# Mutating a minibinder against a DUF1493 family protein

The surface covered by this binder combines an acidic helical patch with loops rich in valine, isoleucine and proline. It belongs to a DUF1493 family protein from Enterobacterales.

Target sequence: MSEKLEKEALAFVQAELSAKLQIDSSLTTGDRVTVIEDVYEMIEKYSVRFGVDCTTINWRKYYPRPGIPIIPNFLLPERLKTDHHEPAPLTIRMLVESAKAGRWLYD

Starting binder, 87 residues: MDRIEREFDRLFDYLIRYNRRNAIRVKQLQYVRGRLREARANPGDRNAVRRVRRHARDFFRRMGYLPRRELDRIDRVIYRFLEDGAR

Predicted structure:
């Protein structure tokens, strides 16, 4: 039952990102790092496909704004400021658990 | 063909070297490069190719330190790379 949902969610994400993944693969850390442009679109489809309210996702938690290599953050306009935290892991298991709940659980 | 591929390869080699101190950014660049190579290898799915190009363009725009003419140049290198695969 939950194994079926895990299998379906994993297959969905692998197809959307054209990647080989495991349930605990992270899309933001490790060796399977992706970009928000692909993941955001995938999450929109996931929300519809699995009936999950994803409106609460804090995207900057998972995809912090990158630094400009040679300019200190305090010298940047607000739209270019660097987030100072490491990306939080964003795993397929998180998508599965949120699908069980019908809403995003991790923010 | 060889020239188009070399231009694409040099672009990404430069971007990866420029960002070498940001391990996440390097992995993101490697990911984007891989998606573009995949799209080039599968040119018949025109919607997927357009999607990958759009996402790559948006990724470079979001990086936030490239002037508009450099963003346009990168997009042209990518476009030529993808369309060369369609021939």
């Amino acid at each position: 039952m939950s194994e079926k949902l895990e299998k379906e969610a994993l297959a969905f994400v692998q197809a959307e990102l054209s990647a080989k993944l495991q349930i605990d693969s992270s899309l933001t850390t490790g060796d399977r790092v992706t970009v928000i442009e692909d993941v955001y679109e995938m999450i929109e489809k996931y929300s519809v496909r699995f009936g999950v309210d994803c409106t609460t996702i804090n995207w900057r938690k998972y995809y912090p704004r990158p630094g400009i290599p040679i300019i200190p953050n305090f010298l940047l306009p607000e739209r270019l400021k660097t987030d100072h935290h490491e990306p939080a892991p964003l795993t397929i298991r998180m998508l599965v658990e949120s699908a069980k709940a019908g809403r995003w659980l991790y923010d | 063909m060889d020239r188009i591929e070399r231009e694409f390869d040099r672009l990404f080699d430069y971007l990866i070297r420029y960002n070498r101190r940001n391990a996440i950014r390097v992995k993101q660049l490697q990911y984007v490069r891989g998606r573009l190579r995949e799209a080039r290898a599968n040119p018949g799915d025109r919607n997927a190719v357009r999607r990958v190009r759009r996402h790559a363009r948006d990724f470079f725009r979001r990086m936030g330190y490239l002037p508009r003419r450099e963003l346009d140049r990168i997009d042209r290198v990518i476009y030529r790379f993808l369309e060369d695969g369609a021939r």

The binder's second and third helices initially lay across target Val35 and the nearby carboxylates of Glu37, Asp38 and Glu41, while a binder loop reached target Ile68. All structures and binding effects described here were computed, and none has been tested experimentally. Mutations always refer to the binder, and each variant was built on and compared with the working design, the best one so far.

Variant 1. The Glu38Asp variant was predicted to bind about as tightly as the working design. In the binder's second helix, Glu38 had hydrogen-bonded to target Ser18, which the shorter aspartate only grazed. That bond seemed dispensable, although new contacts with target Leu17 and Pro69 may have compensated. Glu38 was kept.

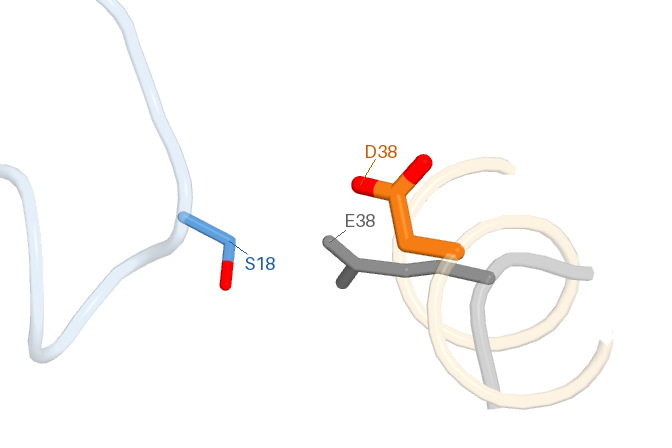
Glu38Asp beside target Ser18, with the old side chain in gray, the new one in orange and target residues in blue. These views use one predicted model apiece and draw its polar contacts as dashes; the discussion ignores those that don't recur across predictions.

Variant 2. Gln28Arg appeared to impair predicted binding severely and was dropped. Binder Gln28, in the second helix, had rested against target Val35, and the variant could not be placed reliably on the target. A long, charged side chain probably fitted poorly against this small hydrophobic residue.

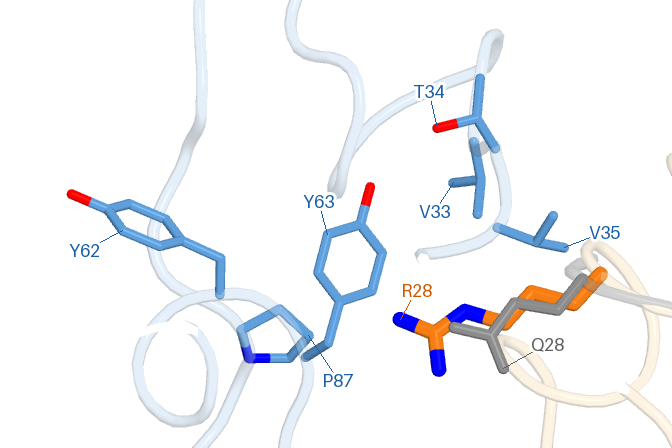
Gln28Arg among target Val33, Thr34, Val35, Tyr62, Tyr63 and Pro87.

Variant 3. Tyr31Val is worth a look because it sharply weakened predicted binding. From the second helix, binder Tyr31 had covered target Thr34, Val35 and Asp38 and hydrogen-bonded to that aspartate. Valine has neither the reach nor the hydroxyl, which may explain why no dependable binding mode emerged. Tyrosine stayed.

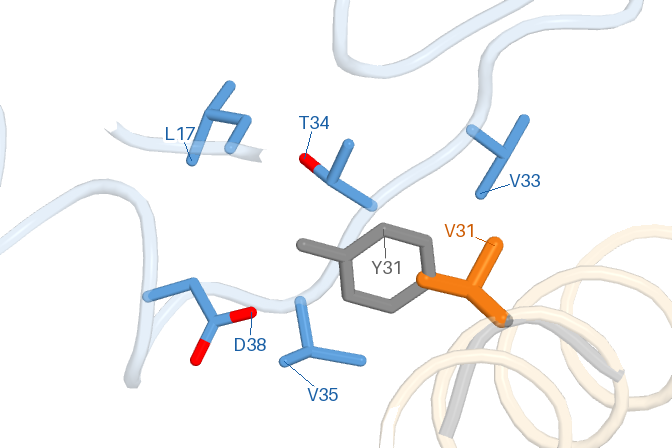
Tyr31Val laid onto the earlier design's pose, near target Leu17, Val33, Thr34, Val35 and Asp38.

Variant 4. For Arg25Ala, predicted binding was steady. Binder Arg25, in the second helix, had leaned on target Pro66, whereas alanine made no consistent contact. The hydrogen bond from binder Glu38 to target Ser18 also disappeared. Neither interaction seemed to contribute much, and the working design was unchanged.

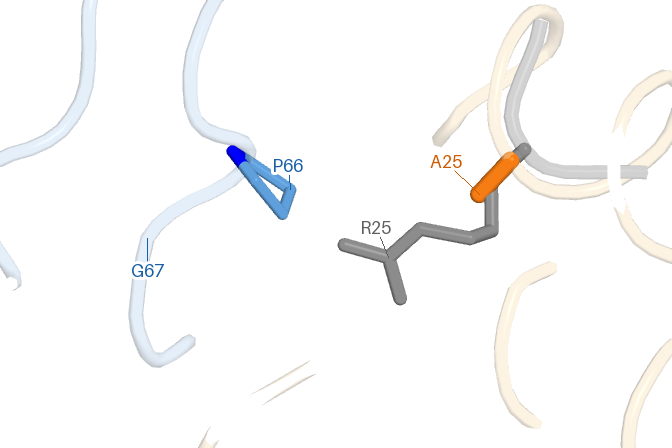
Arg25Ala near target Pro66 and Gly67.

Variant 5. Phe59Tyr left the binder's modeled hold about as it was. In the third helix, binder Phe59 had sat against target Val35. Tyrosine preserved that contact and also touched target Glu37. The shared aromatic ring presumably did the useful work, and the mutation was not adopted.

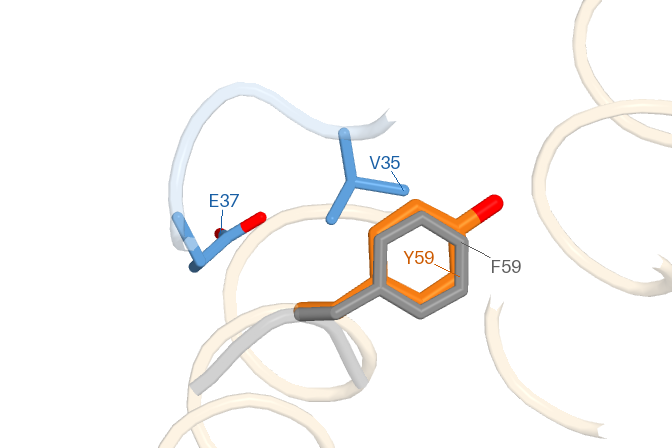
Phe59Tyr with target Val35 and Glu37.

Variant 6. The Asp58Tyr variant was expected to bind roughly as well as the working design. Binder Asp58, in the third helix, had only brushed target Glu37. Tyrosine lay against it, and binder Tyr65 gained contact with target Pro69. Neither the added packing nor the removal of a negative charge brought a clear return, so Asp58 remained.

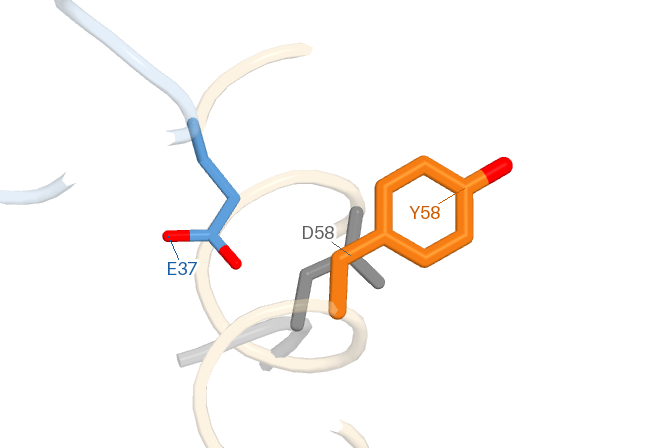
Asp58Tyr next to target Glu37.

Variant 7. Lys27Gln + Glu38Pro + Arg51Ile appeared to damage predicted binding badly and was discarded. Binder Lys27 had hydrogen-bonded to the target's Gly30 backbone and touched its Val33, binder Glu38 had bonded to target Ser18, and binder Arg51 had formed a salt bridge with target Glu41. The variant's placement was uncertain. Lost positive charge or a proline distorting the second helix could be responsible, but the effects cannot be separated.

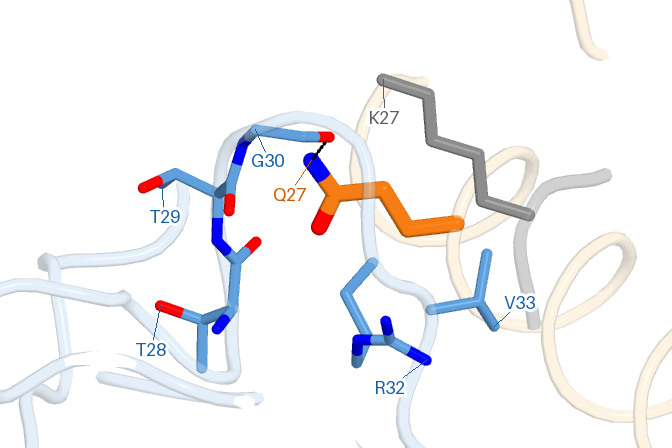
Lys27Gln with target Thr28, Thr29, Gly30, Arg32 and Val33.

Variant 8. Tyr65Ser merits attention because it weakened predicted binding. Binder Tyr65, in the loop after the third helix, had rested on target Ile68, and the serine variant gave no trustworthy complex. A small polar residue was probably a poor substitute for a ring against this hydrophobic loop. Tyr65 was retained.

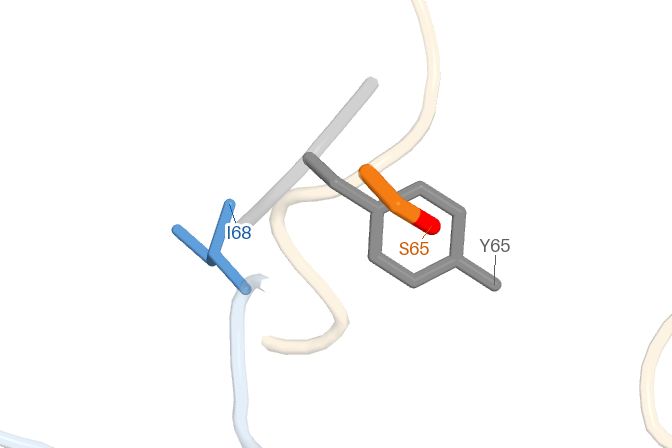
Tyr65Ser beside target Ile68.

Variant 9. For Tyr31Phe, predicted binding was lower, and tyrosine again stayed. Phenylalanine retains the ring that had covered target Thr34 and Val35 but lacks the hydroxyl that had bonded to target Asp38. Its binding mode was unresolved. Since the loss was smaller than with valine, both ring and hydroxyl probably mattered.

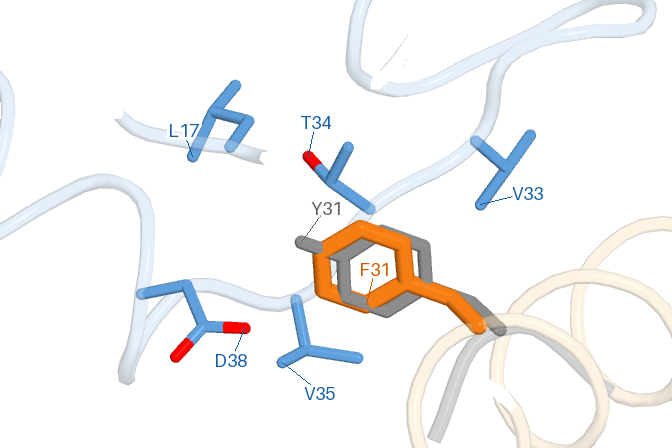
Tyr31Phe with target Leu17, Val33, Thr34, Val35 and Asp38.

Variant 10. Ile24Gln tightened the binder's modeled hold. In the second helix, binder Ile24 had merely skimmed target Thr28, Val33 and Pro87. Glutamine hydrogen-bonded to the Thr28 backbone and settled against the other two, suggesting that this site rewards a longer side chain with a polar tip. Binder Arg25 also gained a bond to the target's Gly67 backbone, and binder Tyr65 reached target Pro69. This became the working design.

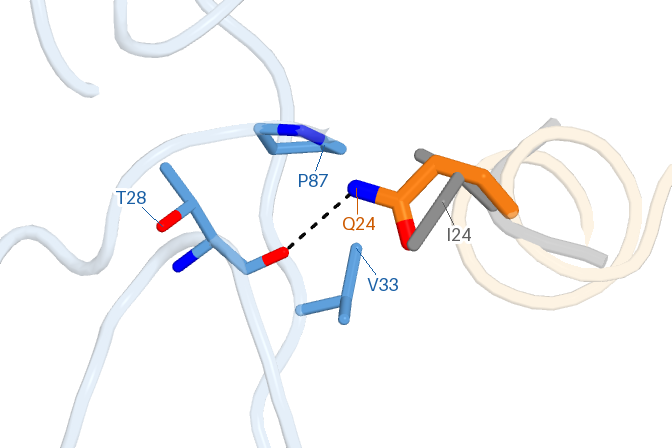
Ile24Gln with target Thr28, Val33 and Pro87.

Variant 11. The Arg25Lys + Arg54Glu + Arg62Lys variant was predicted to bind far less tightly and was set aside. Binder Arg25 had bonded to the target's Gly67 backbone. From the third helix, Arg54 and Arg62 had formed salt bridges with target Glu41 and Glu37 respectively, with Arg62 also touching target Ile36. No reliable arrangement emerged. Placing a glutamate opposite Glu41 is a plausible cause, though it was never tested alone.

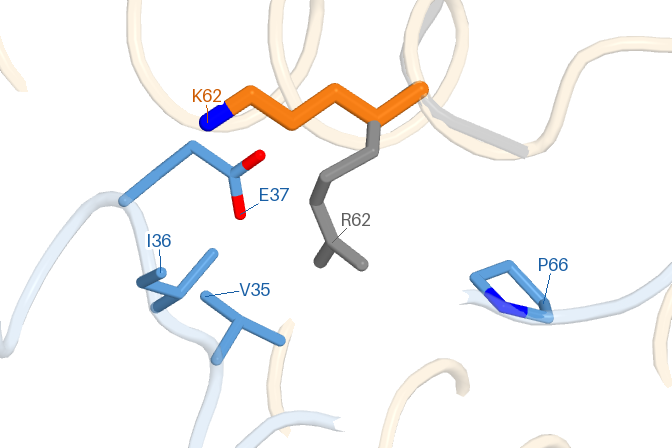
Arg62Lys laid onto the earlier design's pose, near target Val35, Ile36, Glu37 and Pro66.

Variant 12. Tyr31Asn + Arg35Lys + Phe59Trp appeared to cut predicted binding drastically and was not kept. Binder Tyr31 and Phe59 had both contacted target Val35, while Tyr31 and Arg35 had both engaged target Asp38. The variant lacked a dependable fit. Losing Tyr31 had already been costly, but the lysine and the bulkier tryptophan may also have contributed.

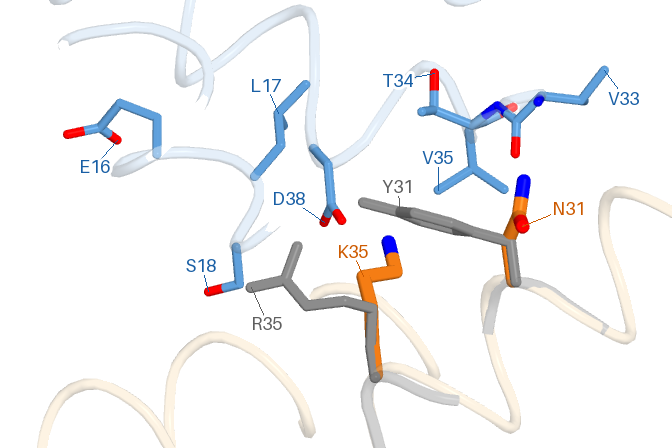
Tyr31Asn + Arg35Lys laid onto the earlier design's pose, near target Glu16, Leu17, Ser18, Val33, Thr34, Val35 and Asp38.

Variant 13. Arg21Asp deserves a look because it reduced predicted binding. Neither side chain at this binder loop position made lasting target contact. Elsewhere, first-helix residues Tyr14, Leu15 and Tyr18 met target Pro72, Ile71 and Ile70 respectively, while binder Gln24 lost target Pro87 and binder Arg25 lost its bond to target Gly67. The effect seemed indirect, and these exchanges do not clearly explain it. The working design stood.

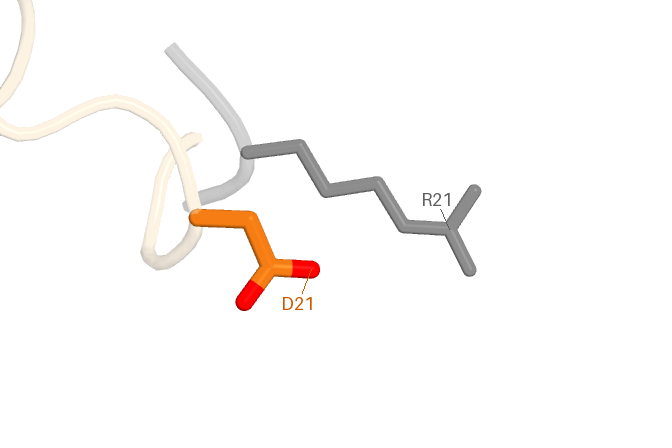
Arg21Asp, with no target residue close enough to be drawn.

Variant 14. For Arg51Gln, predicted binding was much lower. Binder Arg51, in the third helix, had paired with target Glu41, and the glutamine variant could not be positioned with confidence. Glutamine can donate hydrogen bonds but is shorter and neutral, so this acidic site probably needed arginine's charge and reach. Arg51 was kept.

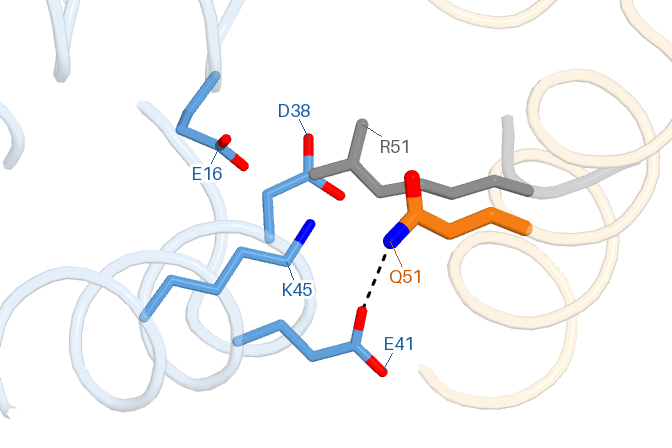
Arg51Gln with target Glu16, Asp38, Glu41 and Lys45.

Variant 15. Arg35Leu left the modeled hold far looser and was rejected. Binder Arg35, in the second helix, had made a salt bridge with target Asp38. With leucine, the complex was poorly defined. A hydrophobic side chain would presumably crowd that carboxylate without offering it a partner.

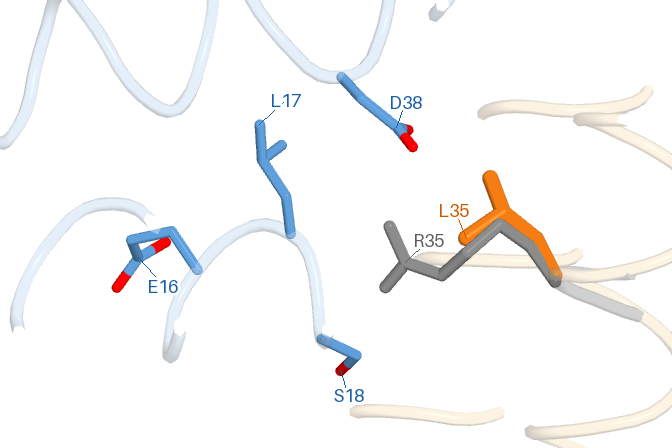
Arg35Leu laid onto the earlier design's pose, near target Glu16, Leu17, Ser18 and Asp38.

Variant 16. The Glu38Lys + Arg51His + Met63Lys variant was expected to bind much more weakly and was dropped. Binder Glu38 had bonded to target Ser18, Arg51 had paired with target Glu41, and third-helix Met63 had grazed target Gly67. No convincing placement emerged. The result fits the earlier cost of replacing Arg51, although either lysine could share responsibility.

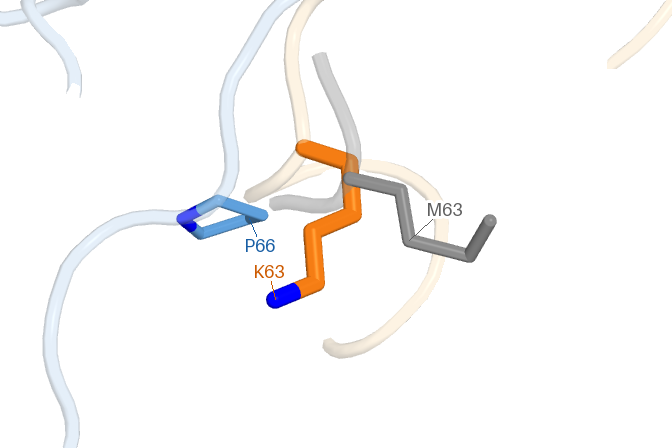
Met63Lys laid onto the earlier design's pose, near target Pro66.

Variant 17. Glu38His appeared to improve predicted binding and entered the working design. Binder Glu38 had hydrogen-bonded to target Ser18, whereas histidine rested its ring against that serine. Removing a negative charge near an acidic surface may have helped, as may the packing. Both would fit the neutral result with aspartate, which kept the charge and hardly reached Ser18.

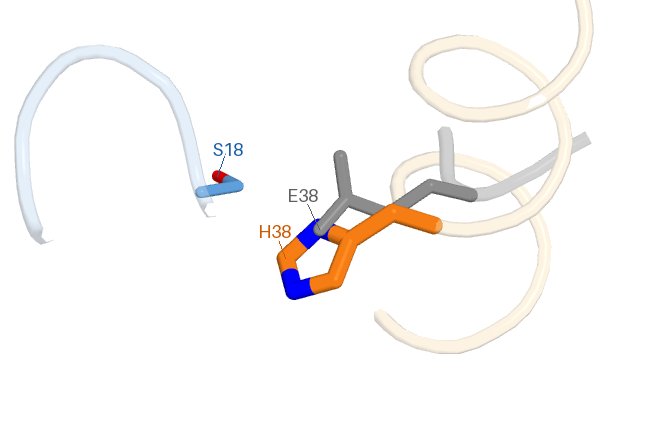
Glu38His beside target Ser18.

Variant 18. Gly64Pro + Glu70Asp + Gly85Ala is worth examining because it scarcely moved predicted binding. None of the original residues had consistently touched the target. Proline, at the end of the binder's third helix, met target Ile68, while both fourth-helix positions remained out of contact. Binder Arg62 lost contact with target Ile36, perhaps offsetting any gain. The mutations were not carried forward.

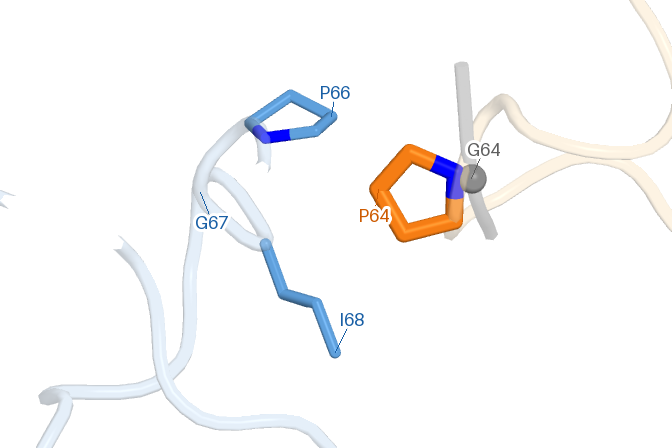
Gly64Pro with target Pro66, Gly67 and Ile68.

Variant 19. For Arg21Asp + Arg25Ile + Asp58Ala, predicted binding was higher, and all three were kept. Binder Arg25 had by now only skimmed target Pro66 and Gly67, whereas isoleucine nestled against Pro66 and Ile70. Binder Asp21 made no lasting contact, and Ala58, like the aspartate before it, only brushed target Glu37. The binder shifted, bringing its Leu15 and Tyr18 onto the target's Ile70–Ile71 stretch and separating its Arg62 from target Ile36. Better hydrophobic coverage is a plausible explanation, but no single mutation can take the credit, and Arg21Asp alone had been unfavorable in an earlier background.

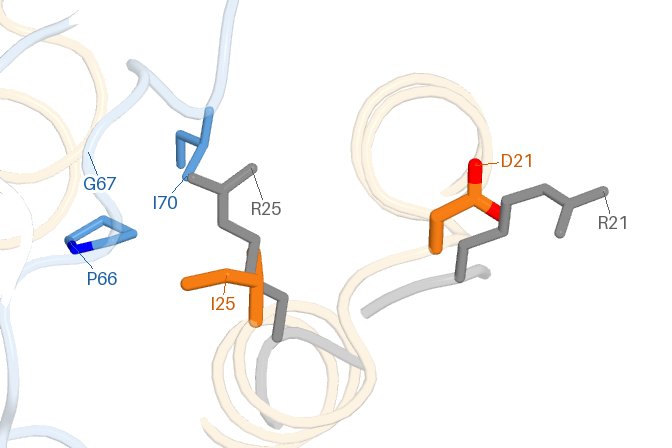
Arg25Ile + Arg21Asp, with target Pro66, Gly67 and Ile70.

The best design overall therefore carried Arg21Asp + Ile24Gln + Arg25Ile + Glu38His + Asp58Ala. It was predicted to bind far better than the starting binder, with a confidently modeled interface.

Final sequence: MDRIEREFDRLFDYLIRYNRDNAQIVKQLQYVRGRLRHARANPGDRNAVRRVRRHARAFFRRMGYLPRRELDRIDRVIYRFLEDGAR

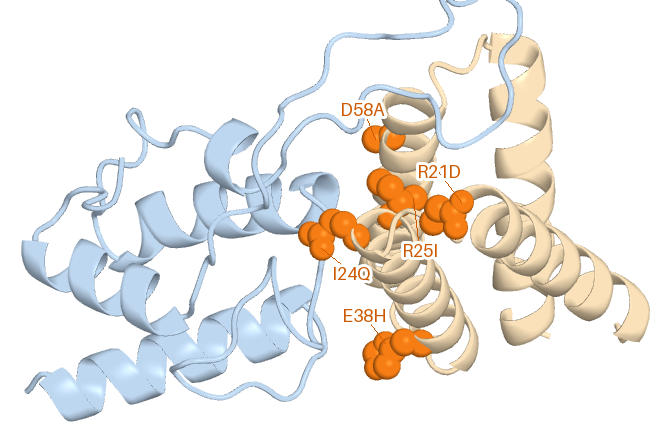
The whole final complex, with the target in pale blue, the binder in pale orange and side chains that differ from the start as orange spheres.

The predictions favor a binder that meets this target's acidic patch with positive charge and hydrogen bonds. The clearest evidence supported binder Arg35 opposite target Asp38, Arg51 opposite Glu41, and Tyr31, whose ring covered target Val35 while its hydroxyl engaged Asp38. Binder Arg54, His55 and Arg62 completed this polar network, but were not tested individually.

Around that center, the models favor binder Gln28 and an aromatic residue at position 59 against target Val35, glutamine at 24 to reach the target's Thr28 backbone, and histidine at 38 beside target Ser18. The target loop from Pro66 to Pro72 appeared to suit hydrophobic and aromatic partners. Binder Tyr65 had the most direct support there, with Leu15, Tyr18, Ile25 and Met63 adding coverage in the final model.

The predictions argue against neutralizing binder Arg35 or Arg51, trimming Tyr31 or Tyr65, or placing arginine at position 28. Extra contact alone, as at positions 58 and 59, was no guarantee of tighter predicted binding.